# Side-chain swaps in a minibinder for a CENP-V/GFA protein

The starting design is a 66-residue, three-helix minibinder that lies against the strands of its target, a CENP-V/GFA domain-containing protein from Gammaproteobacteria.

Target sequence: MADVKYPISGSCQCGGVSYQLLAAPKAVVACHCRECQKLSTSAFSITAFVEEENIRFNGPLASWSRVADSGNVNDAAFCPTCGNRIYHYSKAQPGIIKLKPSNLDDTRIINPTRHVWVS

Starting design: SRVMRVFEKYFELMQADPSRAGFERFAAEFLREYERMRGSFSDREKKDYMFMFAIMREIFFDDFNS

Here is the predicted structure of the unmutated complex.
């Protein structure tokens, strides 16, 4: 990730939600599990794991909750106008924002360095 | 960094044996390694180590993957 200058911004498709990422993610991972395929409508979902203190959100966010097989609740935040998924959050792992980073203005950091294979 | 090197080792181990028992074993080893290293860690390194542990939980057996 040479030459990335923080902060970098992102926004949903309609522009009603925006955010600034203040520092590099701790990890960027592609997940090929079926839930990730459903949420992304693609072969995999990319997640950038960031510290909550290193990201700022603006605009209205709606939420949807799912109970994982572990029993933990995963909250998904999305733009209520255009549906764009922005991040996931679990109280079981406080302080971690699971950013869906494909809507960043600078796409150099969305290339995952690791893939998780579920099947 | 030292934190990232340990994280990469255990990420590869969990990915190679993606089972509840494997995760529990490797998570315990990751935390035991923390106890061995923490005396030489800065406050940032301690925070980063535990953040990377939380990431492994999210990826392998919590809400990241159903």
């Amino acid at each position: 990730m040479a030459d990335v200058k923080y902060p970098i911004s992102g926004s949903c498709q309609c522009g009603g939600v925006s955010y600034q990422l203040l520092a590099a993610p701790k990890a960027v991972v592609a997940c090929h599990c079926r839930e990730c395929q459903k949420l992304s409508t693609s072969a995999f979902s990319i997640t950038a794991f960031v510290e909550e203190e290193n990201i700022r959100f603006n605009g209205p966010l709606a939420s949807w909750s799912r109970v994982a097989d572990s029993g933990n609740v995963n909250d998904a935040a999305f733009c209520p106008t255009c549906g764009n998924r922005i991040y996931h959050y679990s109280k079981a792992q406080p302080g971690i924002i699971k950013l869906k980073p494909s809507n960043l203005d600078d796409t150099r950091i969305i290339n995952p360095t690791r893939h998780v294979w579920v099947s | 960094s030292r934190v990232m090197r340990v994280f990469e080792k255990y990420f590869e181990l969990m990915q190679a044996d993606p089972s509840r028992a494997g995760f529990e074993r490797f998570a315990a080893e990751f935390l035991r390694e923390y106890e061995r290293m923490r005396g030489s860690f800065s406050d940032r390194e301690k925070k980063d180590y535990m953040f990377m542990f939380a990431i492994m939980r999210e990826i392998f057996f919590d809400d990241f993957n159903s």

Residues belong to the binder unless marked as the target's. Helix 3 sets Phe51, Ile55 and Ile59 on a hydrophobic patch that includes target Val29, Phe49 and Ile96, flanked by salt bridges. From helix 1, Phe11 and Gln15 reach target Arg114 and His115.

All structures and binding outcomes here are computed, not measured. Each design adds swaps to the working design, the best so far, and they are kept only if predicted binding improves.

## Design 1

Would F51N/D62V strengthen the binder's grip on the target?

Result: No, the predicted grip is far weaker. Phe51 ordinarily lies against target Lys26, Val50, Glu51 and Ile96, while Asp62 hydrogen-bonds to target Gln93. The variant cannot be placed reliably, perhaps because small, polar asparagine is a poor substitute for the ring.

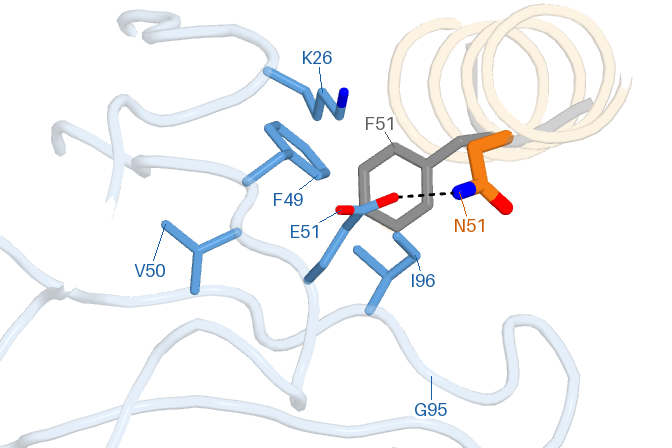
F51N near target Lys26, Val50 and Ile96, with the old side chain gray, the new one orange and target residues blue. Dashes in these pictures mark polar contacts in a single prediction; only those that persist from model to model count as bonds in the text.

## Design 2

Is M52Y/S66Q expected to increase affinity?

Result: Yes, an increase is expected. Tyr52 keeps methionine's contact with target Lys26 and adds a hydrogen bond to its backbone. Where Ser66 only grazes target Arg66, Gln66 rests on target Cys31, its backbone hydrogen-bonding to target His88 and Lys100. Either gain could be responsible, and both swaps enter the working design.

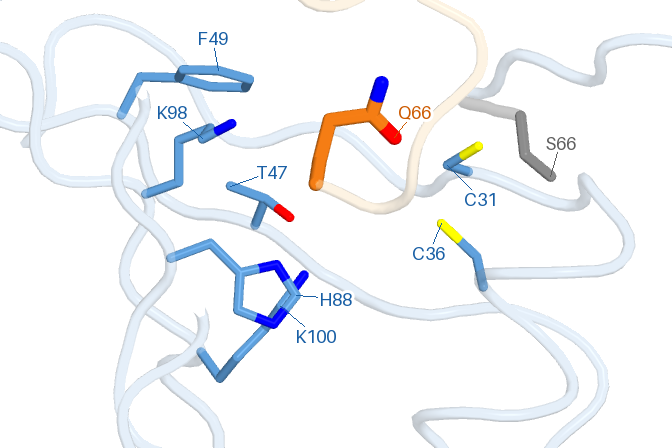
S66Q near target Cys31, His88 and Lys100, with the old binder overlaid on the new pose.

## Design 3

Weaker or stronger: the binder with F11V/Y52D?

Result: Much weaker, by prediction. Phe11 spans target Arg114 and Val116, but the smaller valine reaches only the arginine. Asp52 loses tyrosine's packing and hydrogen bond to target Lys26, forming no steady salt bridge despite its opposite charge.

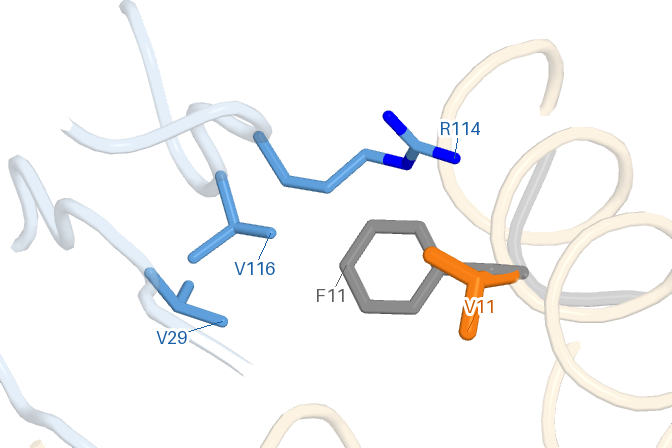
F11V beside target Val29, Arg114 and Val116.

## Design 4

What happens to binding when the binder carries Y52P/F64L?

Result: Predicted binding deteriorates sharply, and no dependable pose emerges. Phe64 only brushes target Arg66 in the working design, so suspicion falls on proline, which removes the tyrosine lying against target Lys26 and probably distorts helix 3.

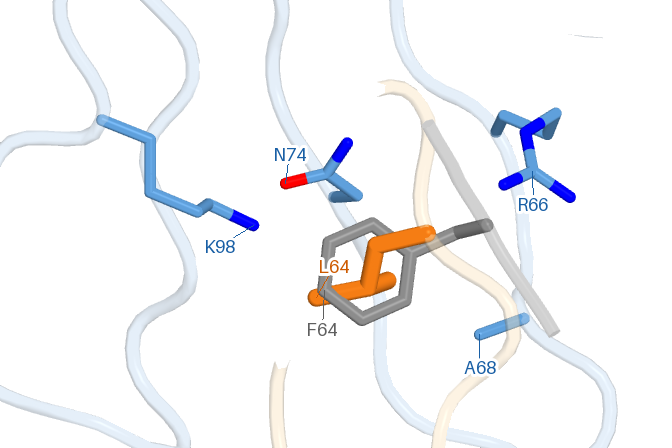
F64L beside target Arg66 and Ala68.

## Design 5

What consequence would you predict for target engagement with K47H/D62G?

Result: Weaker engagement is predicted. His47 trades lysine's salt bridge with target Glu53 for a hydrogen bond to target Glu51. Glycine gives up Asp62's contacts with target Ala68, Ser70 and Asn72. Asp63 takes these over, apparently without making up for the swaps.

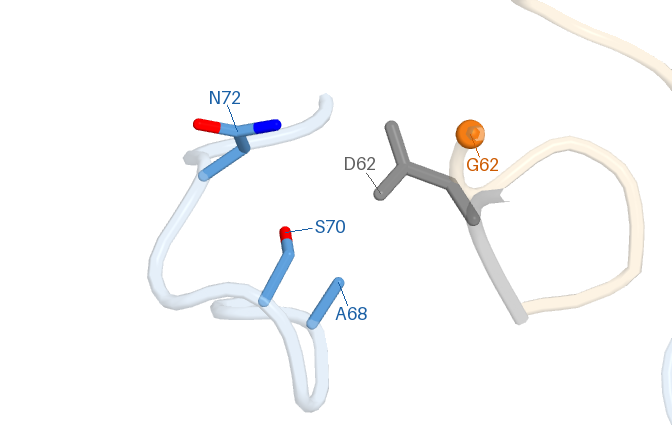
D62G beside target Ala68, Ser70 and Asn72.

## Design 6

How would F51W/Q66D change engagement with the target?

Result: It greatly weakens modelled engagement. Trp51 touches the same residues as phenylalanine. Asp66 abandons target Cys31, His88 and Lys100 for a salt bridge with target Arg66, landing near the like charge of target Glu35. The displaced tail is a plausible cause, though tryptophan's bulk may contribute.

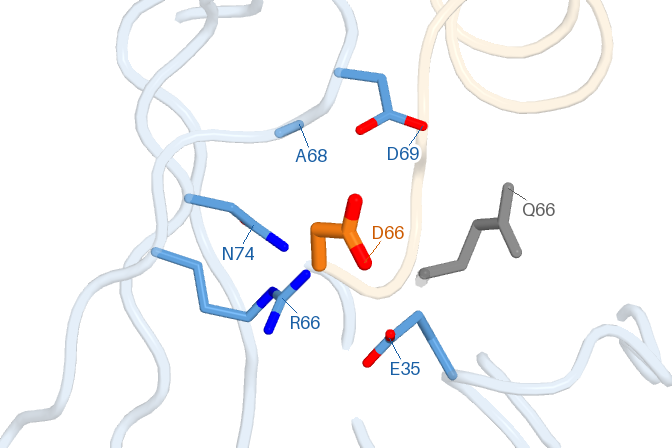
Q66D near target Glu35 and Arg66, with the old binder overlaid on the new pose.

## Design 7

Would R44K/I55N tighten the binder's grip?

Result: No, the computed grip weakens. Lys44 loses arginine's salt bridge with target Glu51 yet stays near positively charged target Lys26. The pose shifts, and Asn55 meets target Ile96 instead of target Phe49. A polar amide probably suits this greasy patch poorly.

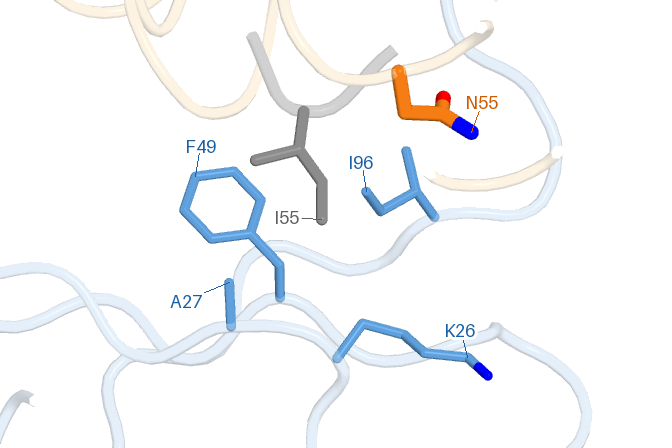
I55N beside target Phe49 and Ile96.

## Design 8

Is E12D/A54K expected to raise affinity?

Result: Yes, a rise is expected. Glu12 has no steady partner, whereas Asp12 forms a salt bridge with target Arg114. Lys54 retains alanine's contacts with target Gln93 and Ile96 and is long enough to hydrogen-bond to the backbone of target Pro94. Both swaps join the working design.

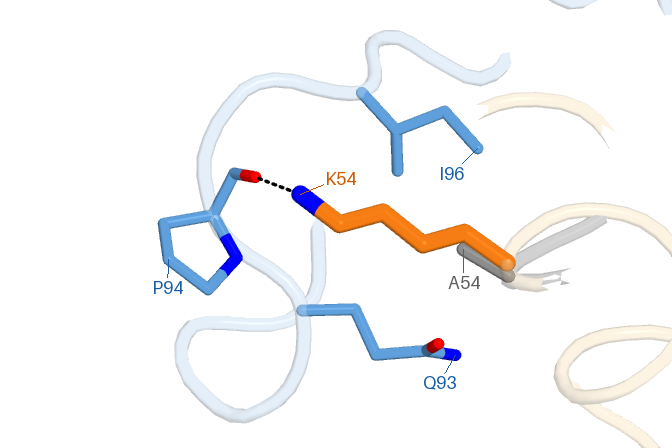
A54K beside target Gln93, Pro94 and Ile96.

## Design 9

Weaker or stronger: the binder with F30Y/M56L?

Result: Stronger, by prediction. Neither position steadily touches the target before or after, so direct contacts do not explain it. Elsewhere, Arg57 gains a hydrogen bond to target Gln93, and the Gln66 backbone gains one to target Thr47, possibly through adjusted helix packing. Both swaps are carried forward.

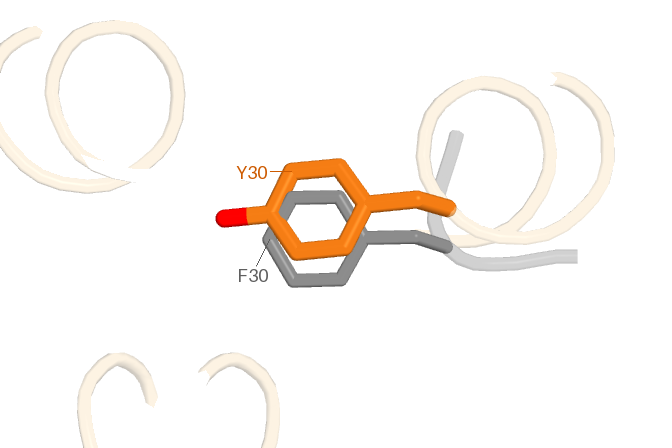
F30Y, with no target residue close enough to draw.

## Design 10

What happens to binding with R20K/E58S?

Result: Predicted binding stays about level, so the working design stands. Position 20 has no steady target contact either way. Ser58 gives up glutamate's salt bridge with target Lys98 and hydrogen bond to target Gln93, but Asp62 now bonds to that glutamine, which may compensate.

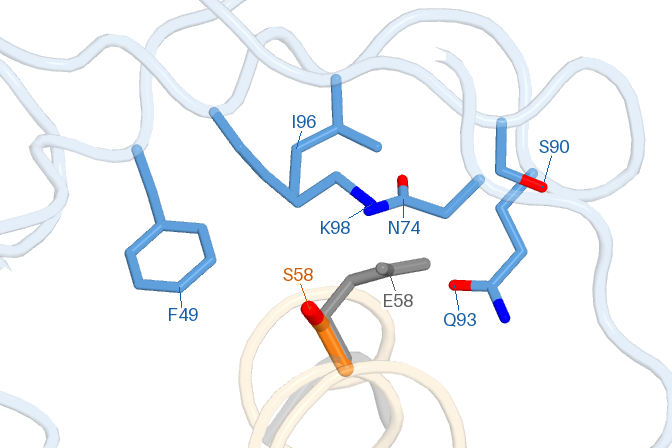
E58S beside target Phe49, Gln93 and Lys98.

## Design 11

What would you predict for engagement with F11K/I55L?

Result: Far weaker engagement is expected. Leu55 preserves the contact with target Phe49. Lys11 exchanges phenylalanine's seat on target Val29, Arg114 and Val116 for target Trp117, perhaps repelled by the arginine. The pose shifts, and helix 1 loses Asp12's salt bridge and Gln15's hydrogen bond.

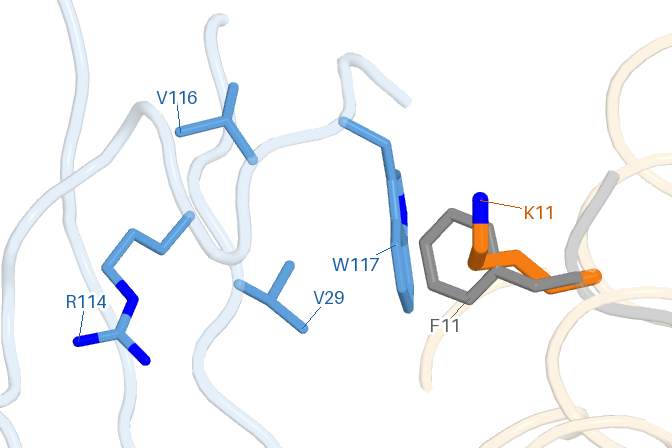
F11K beside target Val29, Arg114, Val116 and Trp117.

## Design 12

How would P18V/K54Y change engagement?

Result: It weakens computed engagement considerably. Val18 touches target Trp117, as proline does. Tyr54 still lies against target Gln93 and Ile96 but lacks Lys54's hydrogen bonds to target Gln93 and Pro94, and Arg57 also releases that glutamine. This target loop may need polar contacts as well as packing.

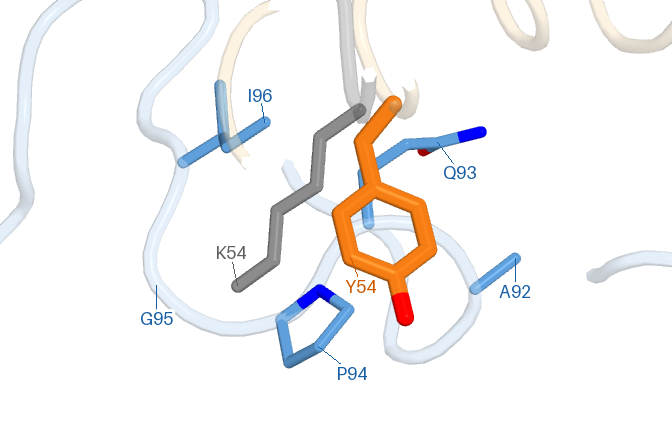
K54Y beside target Gln93, Pro94 and Ile96.

## Design 13

Would K47R/I55T strengthen the grip?

Result: No, the predicted grip is much weaker. Arg47 conserves the positive charge yet loses the salt bridge with target Glu53. Thr55 still meets target Phe49, but with less hydrophobic surface than isoleucine, so both swaps could contribute.

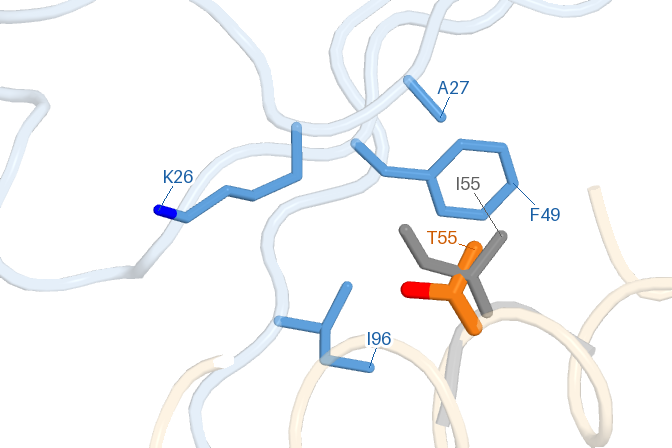
I55T beside target Ala27, Phe49 and Ile96.

## Design 14

Is I55E/Q66M expected to increase affinity?

Result: No; a large decrease is expected, and the binder's placement becomes uncertain. Glu55 would put a charge where isoleucine covers target Phe49, which is probably costly. Met66 may also unsettle the tail, where Gln66's backbone bonds to target Thr47, His88 and Lys100.

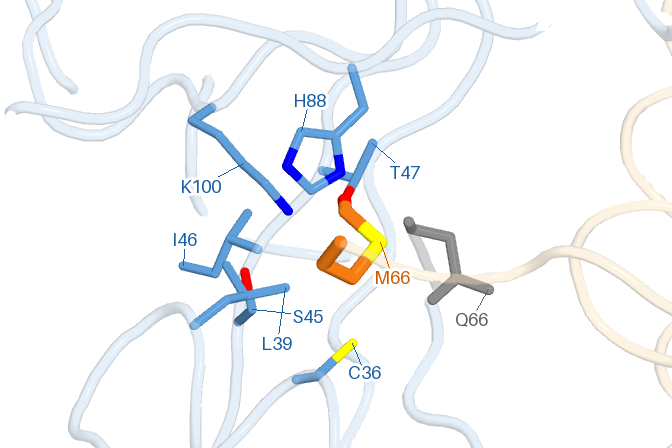
Q66M near target Thr47, His88 and Lys100.

## Design 15

Weaker or stronger: the binder with K47Q/I55S?

Result: Far weaker in the prediction, with no trustworthy pose to inspect. Neutral glutamine cannot reproduce Lys47's salt bridge with target Glu53, and serine is probably too small and polar to replace Ile55 against target Phe49.

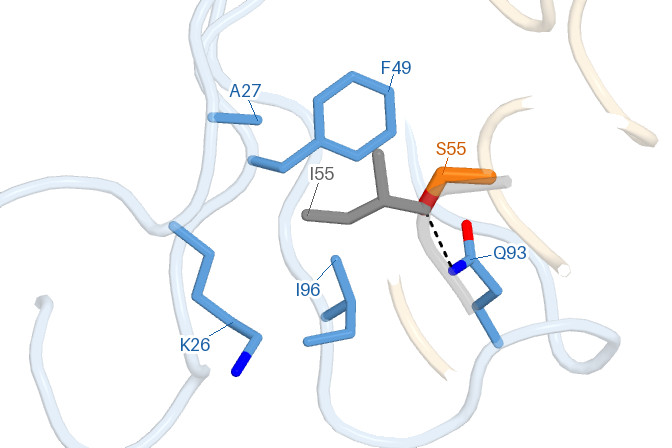
I55S near target Phe49 and Ile96.

## Design 16

What happens to binding when the binder carries D12E/D48L?

Result: Modelled binding deteriorates greatly. Glu12 keeps the salt bridge with target Arg114, whereas Leu48 replaces aspartate's salt bridge to target Lys26 with simple packing. That lost charge pair seems the likelier cause, although undoing E12D may also matter.

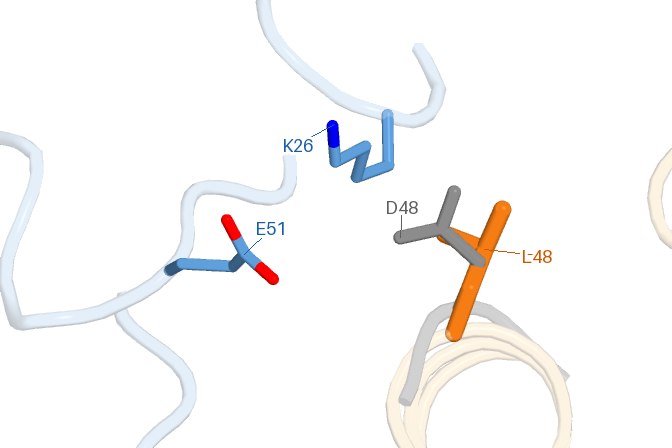
D48L beside target Lys26 and Glu51.

## Design 17

What consequence would you predict for I55Y/Q66E?

Result: Much weaker engagement is predicted. Tyr55 reaches target Ala27 as well as target Phe49, while Phe7 loses that alanine and Phe11 loses target Val29, suggesting crowding. Glu66 surrenders Gln66's backbone hydrogen bonds and moves to target Cys36, Leu39 and Arg66.

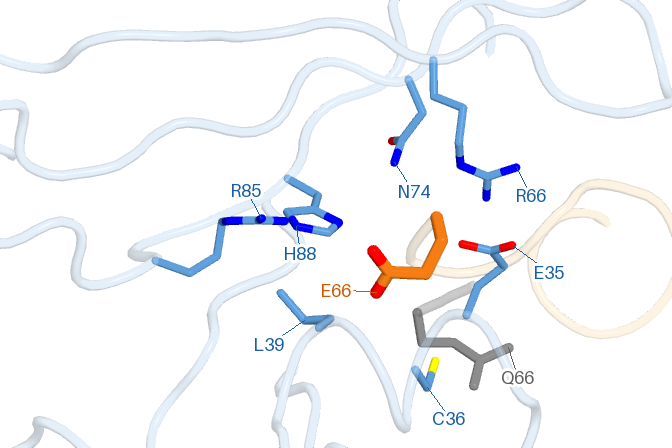
Q66E near target Cys36, Leu39 and Arg66, with the old binder overlaid on the new pose.

## Design 18

How would F11D/R57M change engagement?

Result: It sharply weakens predicted engagement. Asp11 gains a salt bridge with target Arg114 but loses the ring's contacts with target Val29 and Val116. Met57 only skims target Gln93, to which arginine hydrogen-bonds. The new charge pair apparently cannot repay these losses.

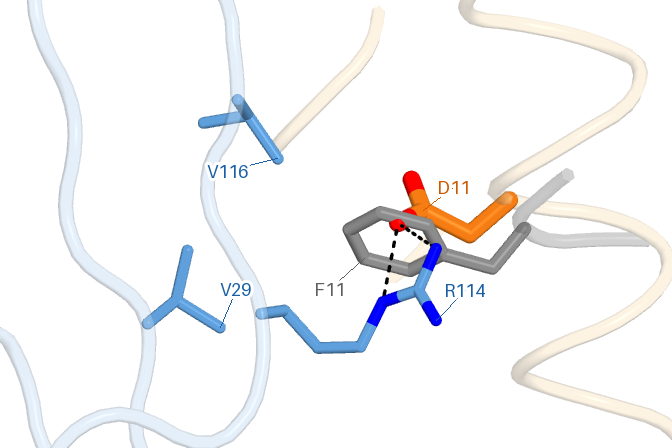
F11D beside target Val29, Arg114 and Val116.

## What this target wants from a binder

Design 9 ranks best overall. It carries E12D/F30Y/M52Y/A54K/M56L/S66Q, has a confidently modelled interface, and is predicted to bind far better than the start.

Final design: SRVMRVFEKYFDLMQADPSRAGFERFAAEYLREYERMRGSFSDREKKDYMFYFKILREIFFDDFNQ

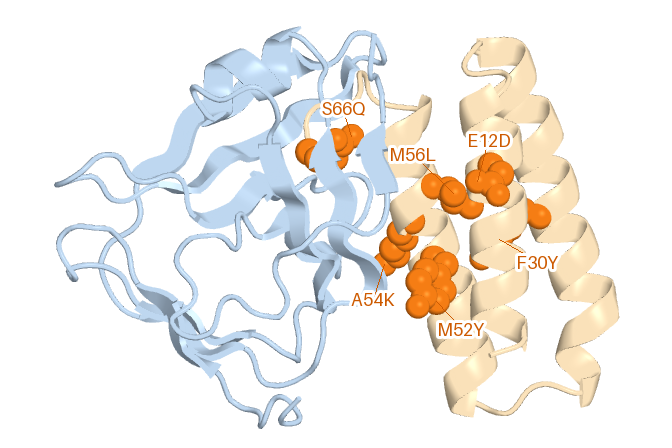
The whole final complex, with the target pale blue, the binder pale orange and side chains that differ from the start as orange spheres.

Because swaps come in pairs, preferences at single positions are inferences. The predictions favor a hydrophobic center: Phe11 across target Val29, Arg114 and Val116, Phe51 against target Val50 and Ile96, and Ile55 and Ile59 on target Phe49. Shape seems to count, since every design replacing Ile55 ranks lower, even with leucine.

Around that center, they favor acidic side chains at 12 and 48, facing target Arg114 and Lys26, and lysine at 47, facing target Glu53. They also favor hydrogen bonds from Tyr52 to the target Lys26 backbone and from Lys54 and Arg57 to the loop around target Gln93, with neutral Gln66 seating the tail. Glu58 appears more dispensable.

The predictions argue against small or charged residues at 11, polar or bulky ones at 55, proline or aspartate at 52, and an acidic side chain at 66.